# Reshaping a nanobody against Mucilaginibacter thioredoxin

The target is thioredoxin from Mucilaginibacter: MIKIIDKTNFRKKVLNGSGLQIARFCAEWSGPCQMMGPIYQEMFDHYSSRASFYKIDVDEAPFLKNQLGVIELPTLFFYKNGKVIEIVTGMTTREFLIEKIEKALNH

The starting nanobody, numbered sequentially along its chain: QVQLQESGGGLVQAGGSLRLSCAASEHSLIIYAMGWFRQAPGKEREFVAAIFSDDGIAYYADSVKGRFTISRDNAKRTQYLQMSSLKPEDTAVYYCAAMAYDPDDPGERLPLYWGQGTQVTVSS

Predicted complex (target, then binder):
């Protein structure tokens, strides 16, 4: 299940998590987020044994949004060992996102 | 640019049905996904349904699941929203949307294109 992140659990789950941690910033009112939601769920369904998937609502976590400089939605942060290794911004094809995840898994 | 034209809106009694259509007119872009959003007066625009062209799988908002069906006719570059068991709370302007990309420059940050909207009014 894709877990919800805010400032109270971001360090423990995303920064201190083992392996690949993917955090998706979105808002309920965002059309691009709503269009990409099913693809993100598909990535979780396929990759959940090899990576951790999170969602962050920018309206519920304004501190994280501002701290990480998130402006365009959706934005995905790929973390490994507490460091950002990839950022994917905006809507993409399924193939593009799979390529980024596979690359991050081999990082 | 993708130009999207909605049609099929109108006035219908509660419990009735209506079929919306959305045609895309751009020749040089690949349509990756099409969808419907709606906006009632004084409310934020909300997601209704989407269908992806690569696998044909459709997704629905919980509020319309089981009552609305989205489909595509790839040859006509047109999508349809069949609305059944309509309720007064379905009253809104319905907007067609599309994700499309240039096959010569496929990347991230695909734009979301919007139609002009078509009014659906469900009377009690």
């Amino acid at each position: 299940m894709i877990k919800i992140i805010d400032k109270t659990n971001f360090r423990k789950k995303v920064l201190n998590g083992s392996g690949l941690q993917i955090a998706r910033f979105c808002a309920e009112w965002s059309g691009p987020c709503q269009m990409m939601g099913p693809i993100y769920q598909e990535m979780f369904d396929h990759y959940s044994s090899r990576a951790s998937f999170y969602k962050i609502d920018v309206d519920e976590a304004p501190f994280l949004k501002n701290q990480l400089g998130v402006i365009e939605l959706p934005t995905l942060f790929f973390y490994k060992n507490g460091k950002v290794i990839e950022i994917v911004t905006g809507m993409t094809t399924r193939e593009f996102l799979i390529e980024k995840i596979e690359k991050a898994l081999n990082h | 640019q993708v130009q999207l034209q909605e049609s099929g809106g109108g006035l219908v009694q509660a419990g009735g049905s209506l079929r919306l259509s959305c045609a895309a007119s751009e020749h040089s872009l690949i349509i990756y996904a099409m969808g419907w959003f709606r906006q009632a007066p004084g409310k934020e625009r909300e997601f209704v349904a989407a269908i992806f062209s690569d696998d044909g799988i459709a997704y629905y908002a919980d509020s319309v699941k089981g009552r609305f069906t989205i489909s595509r006719d790839n040859a006509k570059r047109t999508q349809y929203l069949q609305m059944s068991s309509l309720k007064p709370e379905d009253t809104a302007v319905y907007y067609c949307a599309a994700m499309a990309y240039d096959p010569d420059d496929p990347g991230e940050r695909l734009p979301l294109y919007w139609g002009q909207g078509t009014q659906v009014t469900v009377s009690s």

All structures and binding outcomes here are computed predictions, not measurements.

## The CDR loops and the target's helices

Round 1 tries S53W/P106T/G107D/E108R. Of the original residues, only E108 keeps in contact with the target, resting against its F96. The variant underperforms in silico, so the starting design remains the parent sequence. R108 still meets F96 and adds a salt bridge to target E99, but binder D54 loses its bridge to target R94, and binder Y59 its hydrogen bond to target E42. Those losses may outweigh the gain.

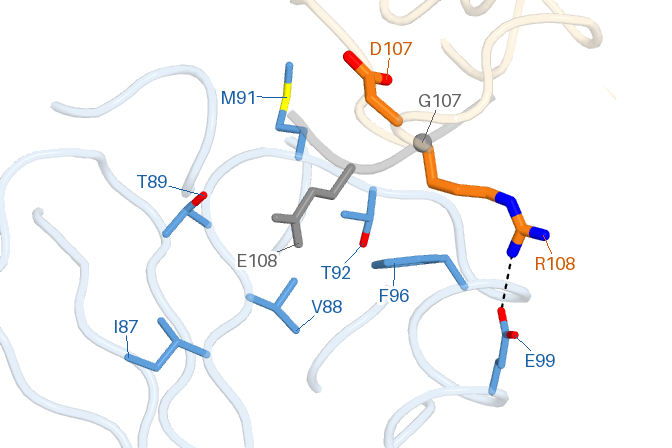
E108R and G107D near target T92, F96 and E99, with old side chains gray, new ones orange and target residues blue. In every panel, a dashed line is a polar contact in that particular model; some don't hold up in repeat predictions, and the text doesn't count them.

Round 2 brings F52W/E108M/R109A/L112H. F52 lies against target P38 and I39, E108 against F96, and L112 against G31, P32, M35 and M91. R109 pairs with target E72 and also contacts T89 and the M91 backbone. Predicted binding is far worse, and no reliable pose emerges. Putting a polar histidine into L112's greasy surroundings is one plausible cost.

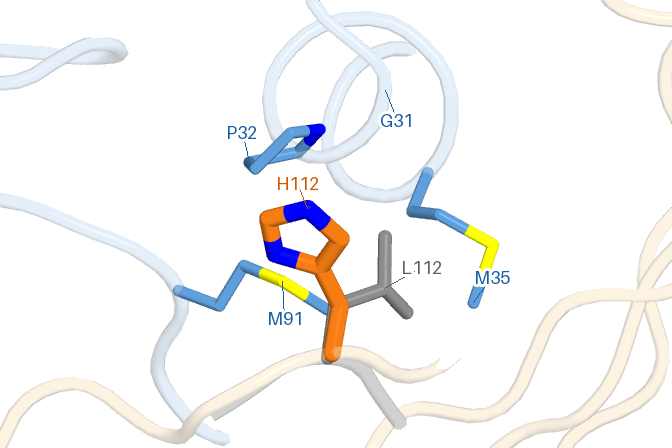
L112H beside target G31, P32, M35 and M91.

Round 3 combines A33I/A50P/F52M/D54Y. A33 grazes target M35, A50 sits against it, F52 covers P38 and I39, and D54 pairs with R94. The set is predicted to destabilize the complex severely, leaving the binder's placement uncertain. Proline may distort the strand at position 50, and tyrosine cannot replace the aspartate's charge.

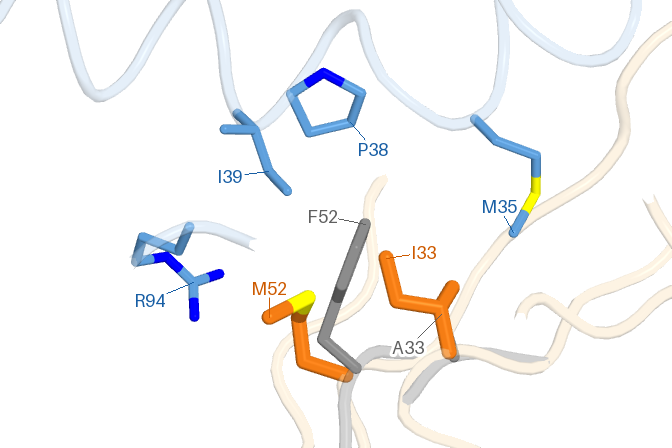
F52M and A33I, overlaid on the earlier design's pose, near target M35, P38, I39 and R94.

Round 4 tests D104G, at a CDR3 position with no lasting target contact. Predicted affinity is about the same, and the parent sequence stays. The glycine makes no contact either, so this side chain seems to matter little.

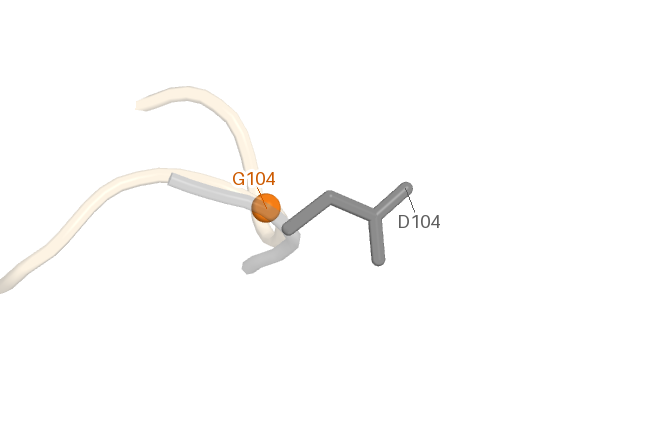
D104G, with no target residue close enough to draw.

Round 5 makes Y32T/M99Y/E108Y/P111Y. Binder Y32 touches target I39 and T93 and hydrogen-bonds to R94, including its backbone. M99 nestles against target M35 and M91, E108 meets F96, and P111 brushes M91. The variant underperforms by a wide margin in silico and has no dependable pose. Threonine probably lacks Y32's reach, while the new rings may crowd the target's methionines.

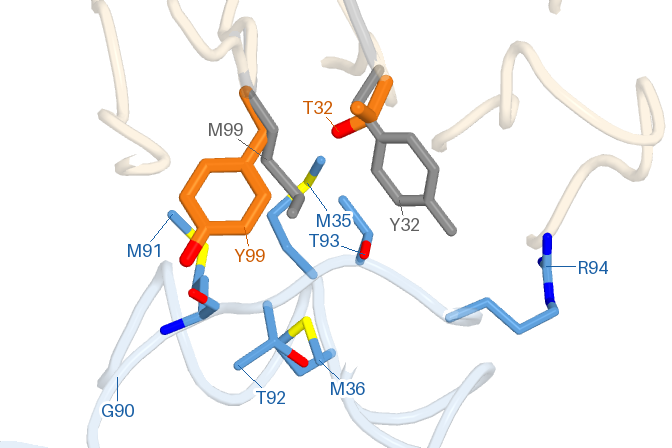
M99Y and Y32T, overlaid on the earlier design's pose, near target M35, M91, T93 and R94.

## Around target M35 and M91

Round 6 introduces A33V/F52Y/E108R/L110A. A33 skims target M35, F52 covers P38 and I39, and E108 meets F96. L110 lies along target M91, T92 and T93, with a backbone hydrogen bond to M91. These substitutions are expected to reduce affinity. V33 now presses on target M35, Y52 hydrogen-bonds to that residue's backbone, and R108 keeps F96. However, A110 only grazes M91, and binder R109 loses T89 and its own backbone bond to M91. A looser CDR3 may be the cause.

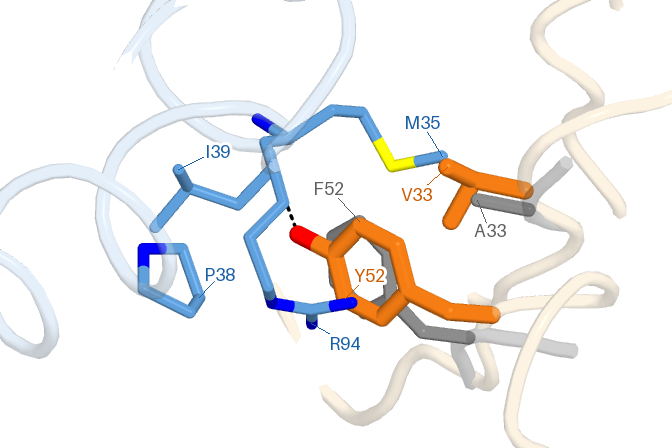
F52Y and A33V near target M35, P38, I39 and R94.

Round 7 tries F52M/D54L/Y101F/L110M, replacing residues that contact target P38 and I39, R94, T93, and the M91–T93 stretch, respectively. The design is predicted to bind much worse, with no trustworthy pose. As in round 3, it gives up both the ring at 52 and the charge at 54, which suggests that at least one matters.

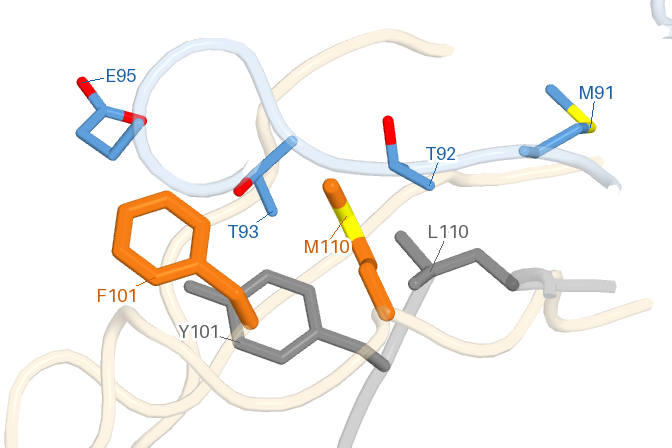
L110M and Y101F near target M91, T92, T93 and E95.

Round 8 is P111S, at a residue that only brushes target M91. It outperforms in silico and becomes the parent sequence. S111 touches M91 just as lightly, while binder R109 and L110 lose their backbone bonds to it and R109 leaves T89. The contacts do not explain the gain, though removing proline's rigid ring may let the loop relax.

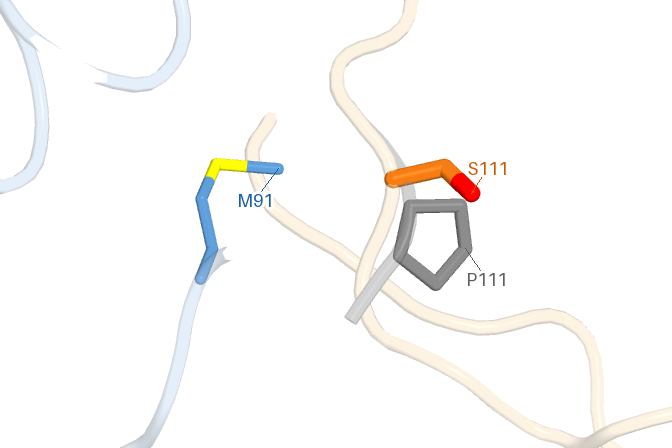
P111S next to target M91.

## CDR1, CDR3 and target T92–R94

Round 9 tests Y32P. In this parent sequence, Y32 rests on target T93 and hydrogen-bonds to the R94 backbone. Proline is predicted to destabilize the complex. It keeps T93 but not the hydrogen bond, binder D54 loses R94, and framework F37 and F47 lose target G31 and Q34, respectively. The tyrosine may help seat the whole binder.

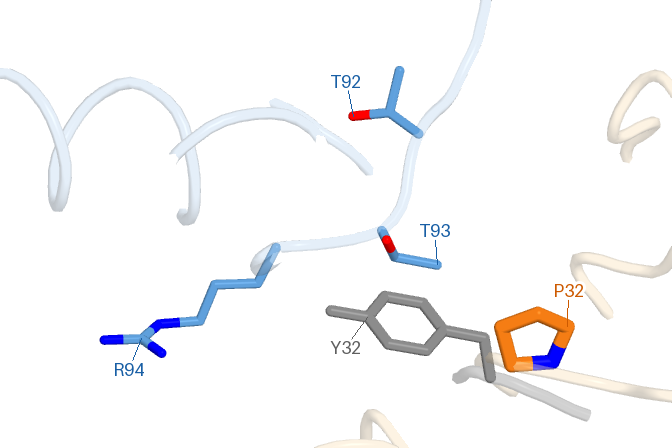
Y32P near target T92, T93 and R94.

Round 10 combines Y32F/R109T/L110R/L112V. Y32 holds target T93 and R94, R109 pairs with E72, L110 lies against M91 and T92, and L112 spans G31, P32, M35 and M91. Expected affinity falls sharply, and the prediction settles on no clear pose. The lost hydroxyl, lost salt bridge and smaller side chain at 112 could each contribute.

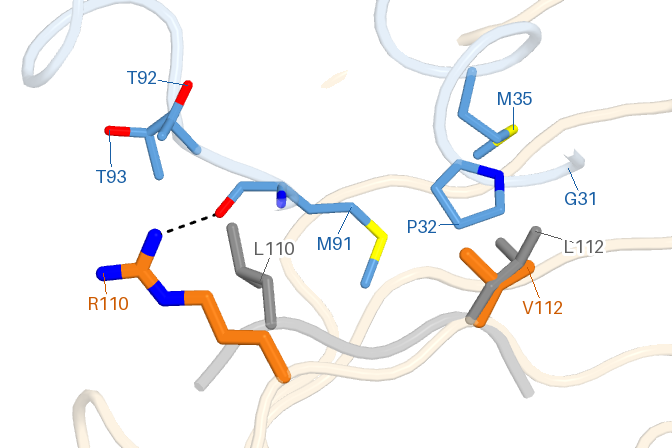
L112V and L110R near target G31, P32, M35, M91 and T92.

Round 11 returns to the tyrosine beside target T93 and R94 with Y32M. The variant is predicted to bind worse. Methionine hardly reaches T93 and makes no bond to R94, suggesting that a flexible hydrophobic chain cannot stand in for a hydroxyl-bearing ring.

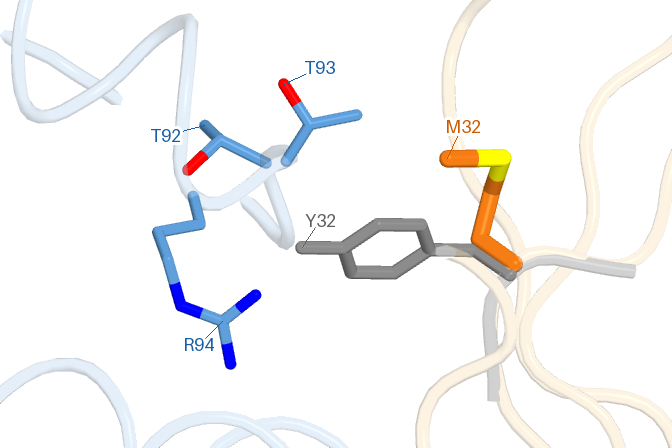
Y32M near target T92, T93 and R94.

## The edges at target E42 and E72

Round 12 makes I57R/G107R/E108H/R109K. In the parent sequence, only R109 among these engages the target, through its salt bridge to E72. The combination is expected to enhance affinity and is carried forward. R57 forms a salt bridge to target E42, while K109 only skims E72 and neither R107 nor H108 holds a contact. Placing a positive charge by E42, which also has binder D55 nearby, is a plausible benefit, though it is not tested alone.

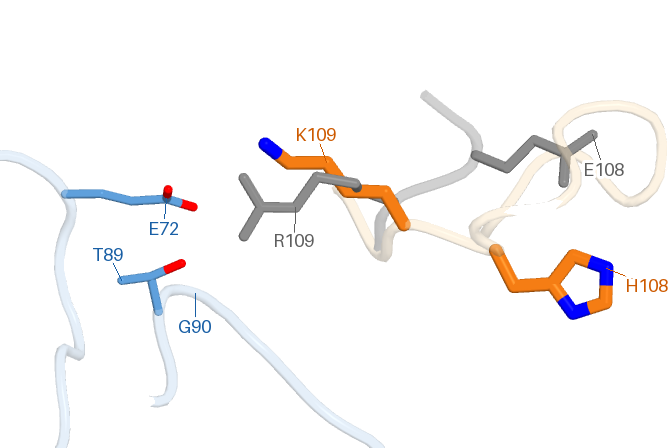
R109K and E108H near target E72, T89 and G90.

Round 13 tries Y59W, where the tyrosine rests on target P38. It underperforms in silico and is dropped. The larger ring covers both target M35 and P38, and binder L110 regains its backbone bond to M91, but binder D55 loses its salt bridge to R94. Extra contact evidently does not guarantee a gain, and the cause of the decline is unclear.

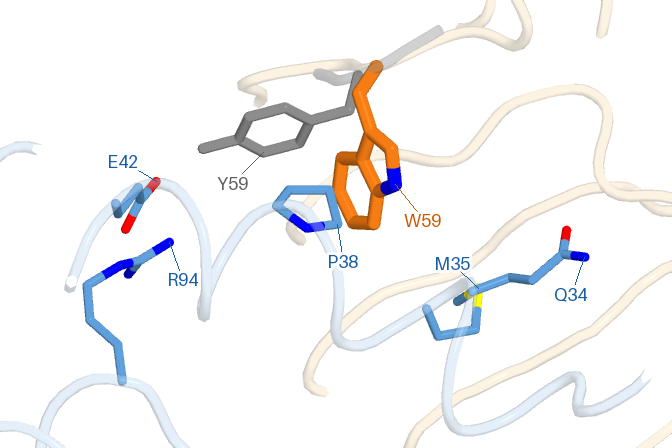
Y59W near target Q34, M35, P38, E42 and R94.

## Across the helical face

Round 14 brings M34Y/D55E/S111Q/L112V. Binder M34 and S111 lightly touch target M35 and M91, respectively. D55 pairs with target R94 close to E42, and L112 spans G31, P32, M35 and M91. The set is predicted to destabilize the complex greatly. The pose shifts, E55 and Q111 hold no contacts, binder D54 loses R94, and V112 retains only M91. Valine may be too short to fill leucine's place.

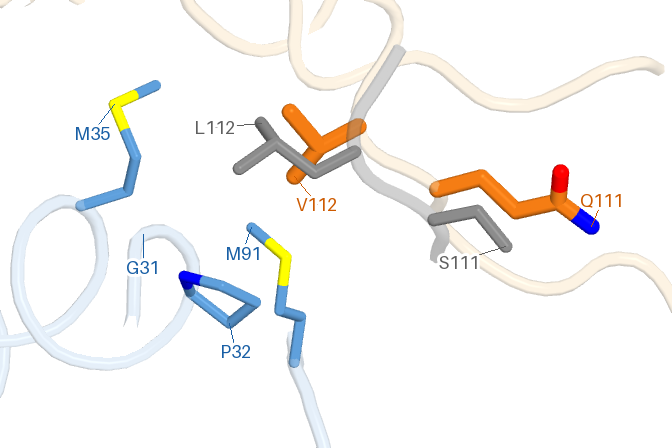
L112V and S111Q near target G31, P32, M35 and M91.

Round 15 tests Y32W/R57Y/K109L/S111E. Y32 holds target T93 and R94, R57 pairs with E42, K109 skims E72, and S111 brushes M91. This design is predicted to bind far worse. W32 lies against T93 and R94 without the hydrogen bond, Y57 merely grazes target P38, L109 holds no contact, and E111 still brushes M91. Removing two positive charges near target glutamates while adding a negative one probably hurts.

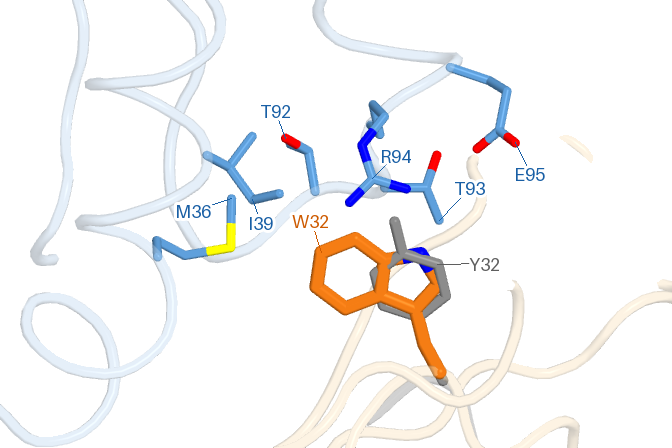
Y32W near target I39, T93, R94 and E95.

Round 16 combines S28T/S53W/Y59W/L110A. S28 and S53 make no lasting contact, Y59 rests on target P38, and L110 lies against M91 and T92. The variant outperforms in silico and becomes the parent sequence. T28 and W53 stay off the target. W59 covers M35 and P38 and hydrogen-bonds to the target's Q34 backbone, while A110 contacts M91 and bonds to its backbone. Binder Y32, F52 and Y101 gain contacts with target I39, P38 and T93, respectively, although binder F37 loses Q34 and D55 loses R94.

Y59W underperformed alone, and S53W and L110A each appeared in an unsuccessful set. Their value therefore seems to depend on context, perhaps because together they let the binder settle differently.

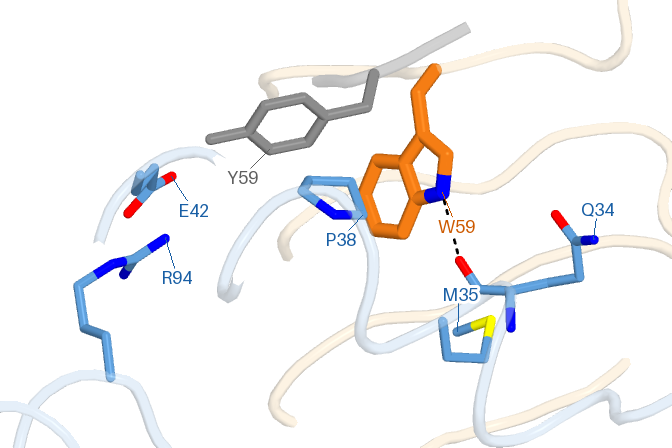
Y59W near target Q34, M35, P38, E42 and R94.

## The whole interface

The best design carries S28T/S53W/I57R/Y59W/G107R/E108H/R109K/L110A/P111S. It is predicted to bind far better than the starting nanobody, with a confidently modelled interface.

Its sequence is: QVQLQESGGGLVQAGGSLRLSCAASEHTLIIYAMGWFRQAPGKEREFVAAIFWDDGRAWYADSVKGRFTISRDNAKRTQYLQMSSLKPEDTAVYYCAAMAYDPDDPRHKASLYWGQGTQVTVSS

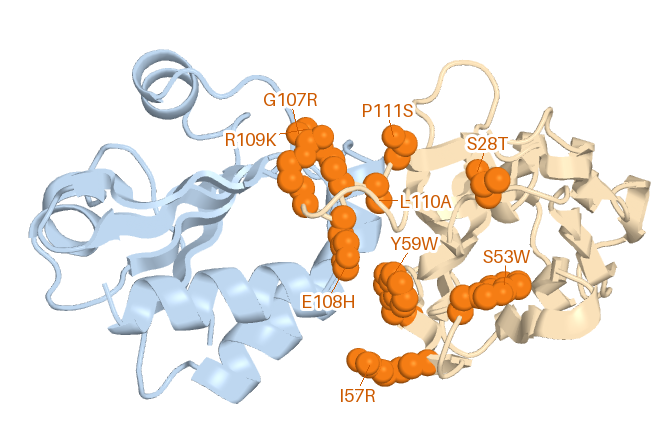
The final complex, with the target pale blue, the binder pale orange and side chains that differ from the start as orange spheres.

The predictions favor a hydrophobic center over target M35 and M91, supplied by binder M99 and L112 with help from F37 and A50. Beside it, aromatic binder residues F47, F52 and W59 cover target Q34, P38 and I39. Binder position 32 favors tyrosine, which can both lie against target T93 and hydrogen-bond to R94.

Around the rim, the models favor complementary charges: binder D54 with target R94, R57 with E42, and K109 with E72. CDR3 also follows the target's M91–T93 stretch in the final model, with hydrogen bonds from binder A110 to M91, R107 and H108 to T92, and H108 to T93. Serine is preferred over proline at binder position 111.

The predictions argue against replacing binder Y32 and, less directly, against shrinking L112 or making it polar, removing the F52 ring along with the D54 charge, or stripping positive charge from the rim. Those last warnings come from combined substitutions, so the cost of each alone remains uncertain.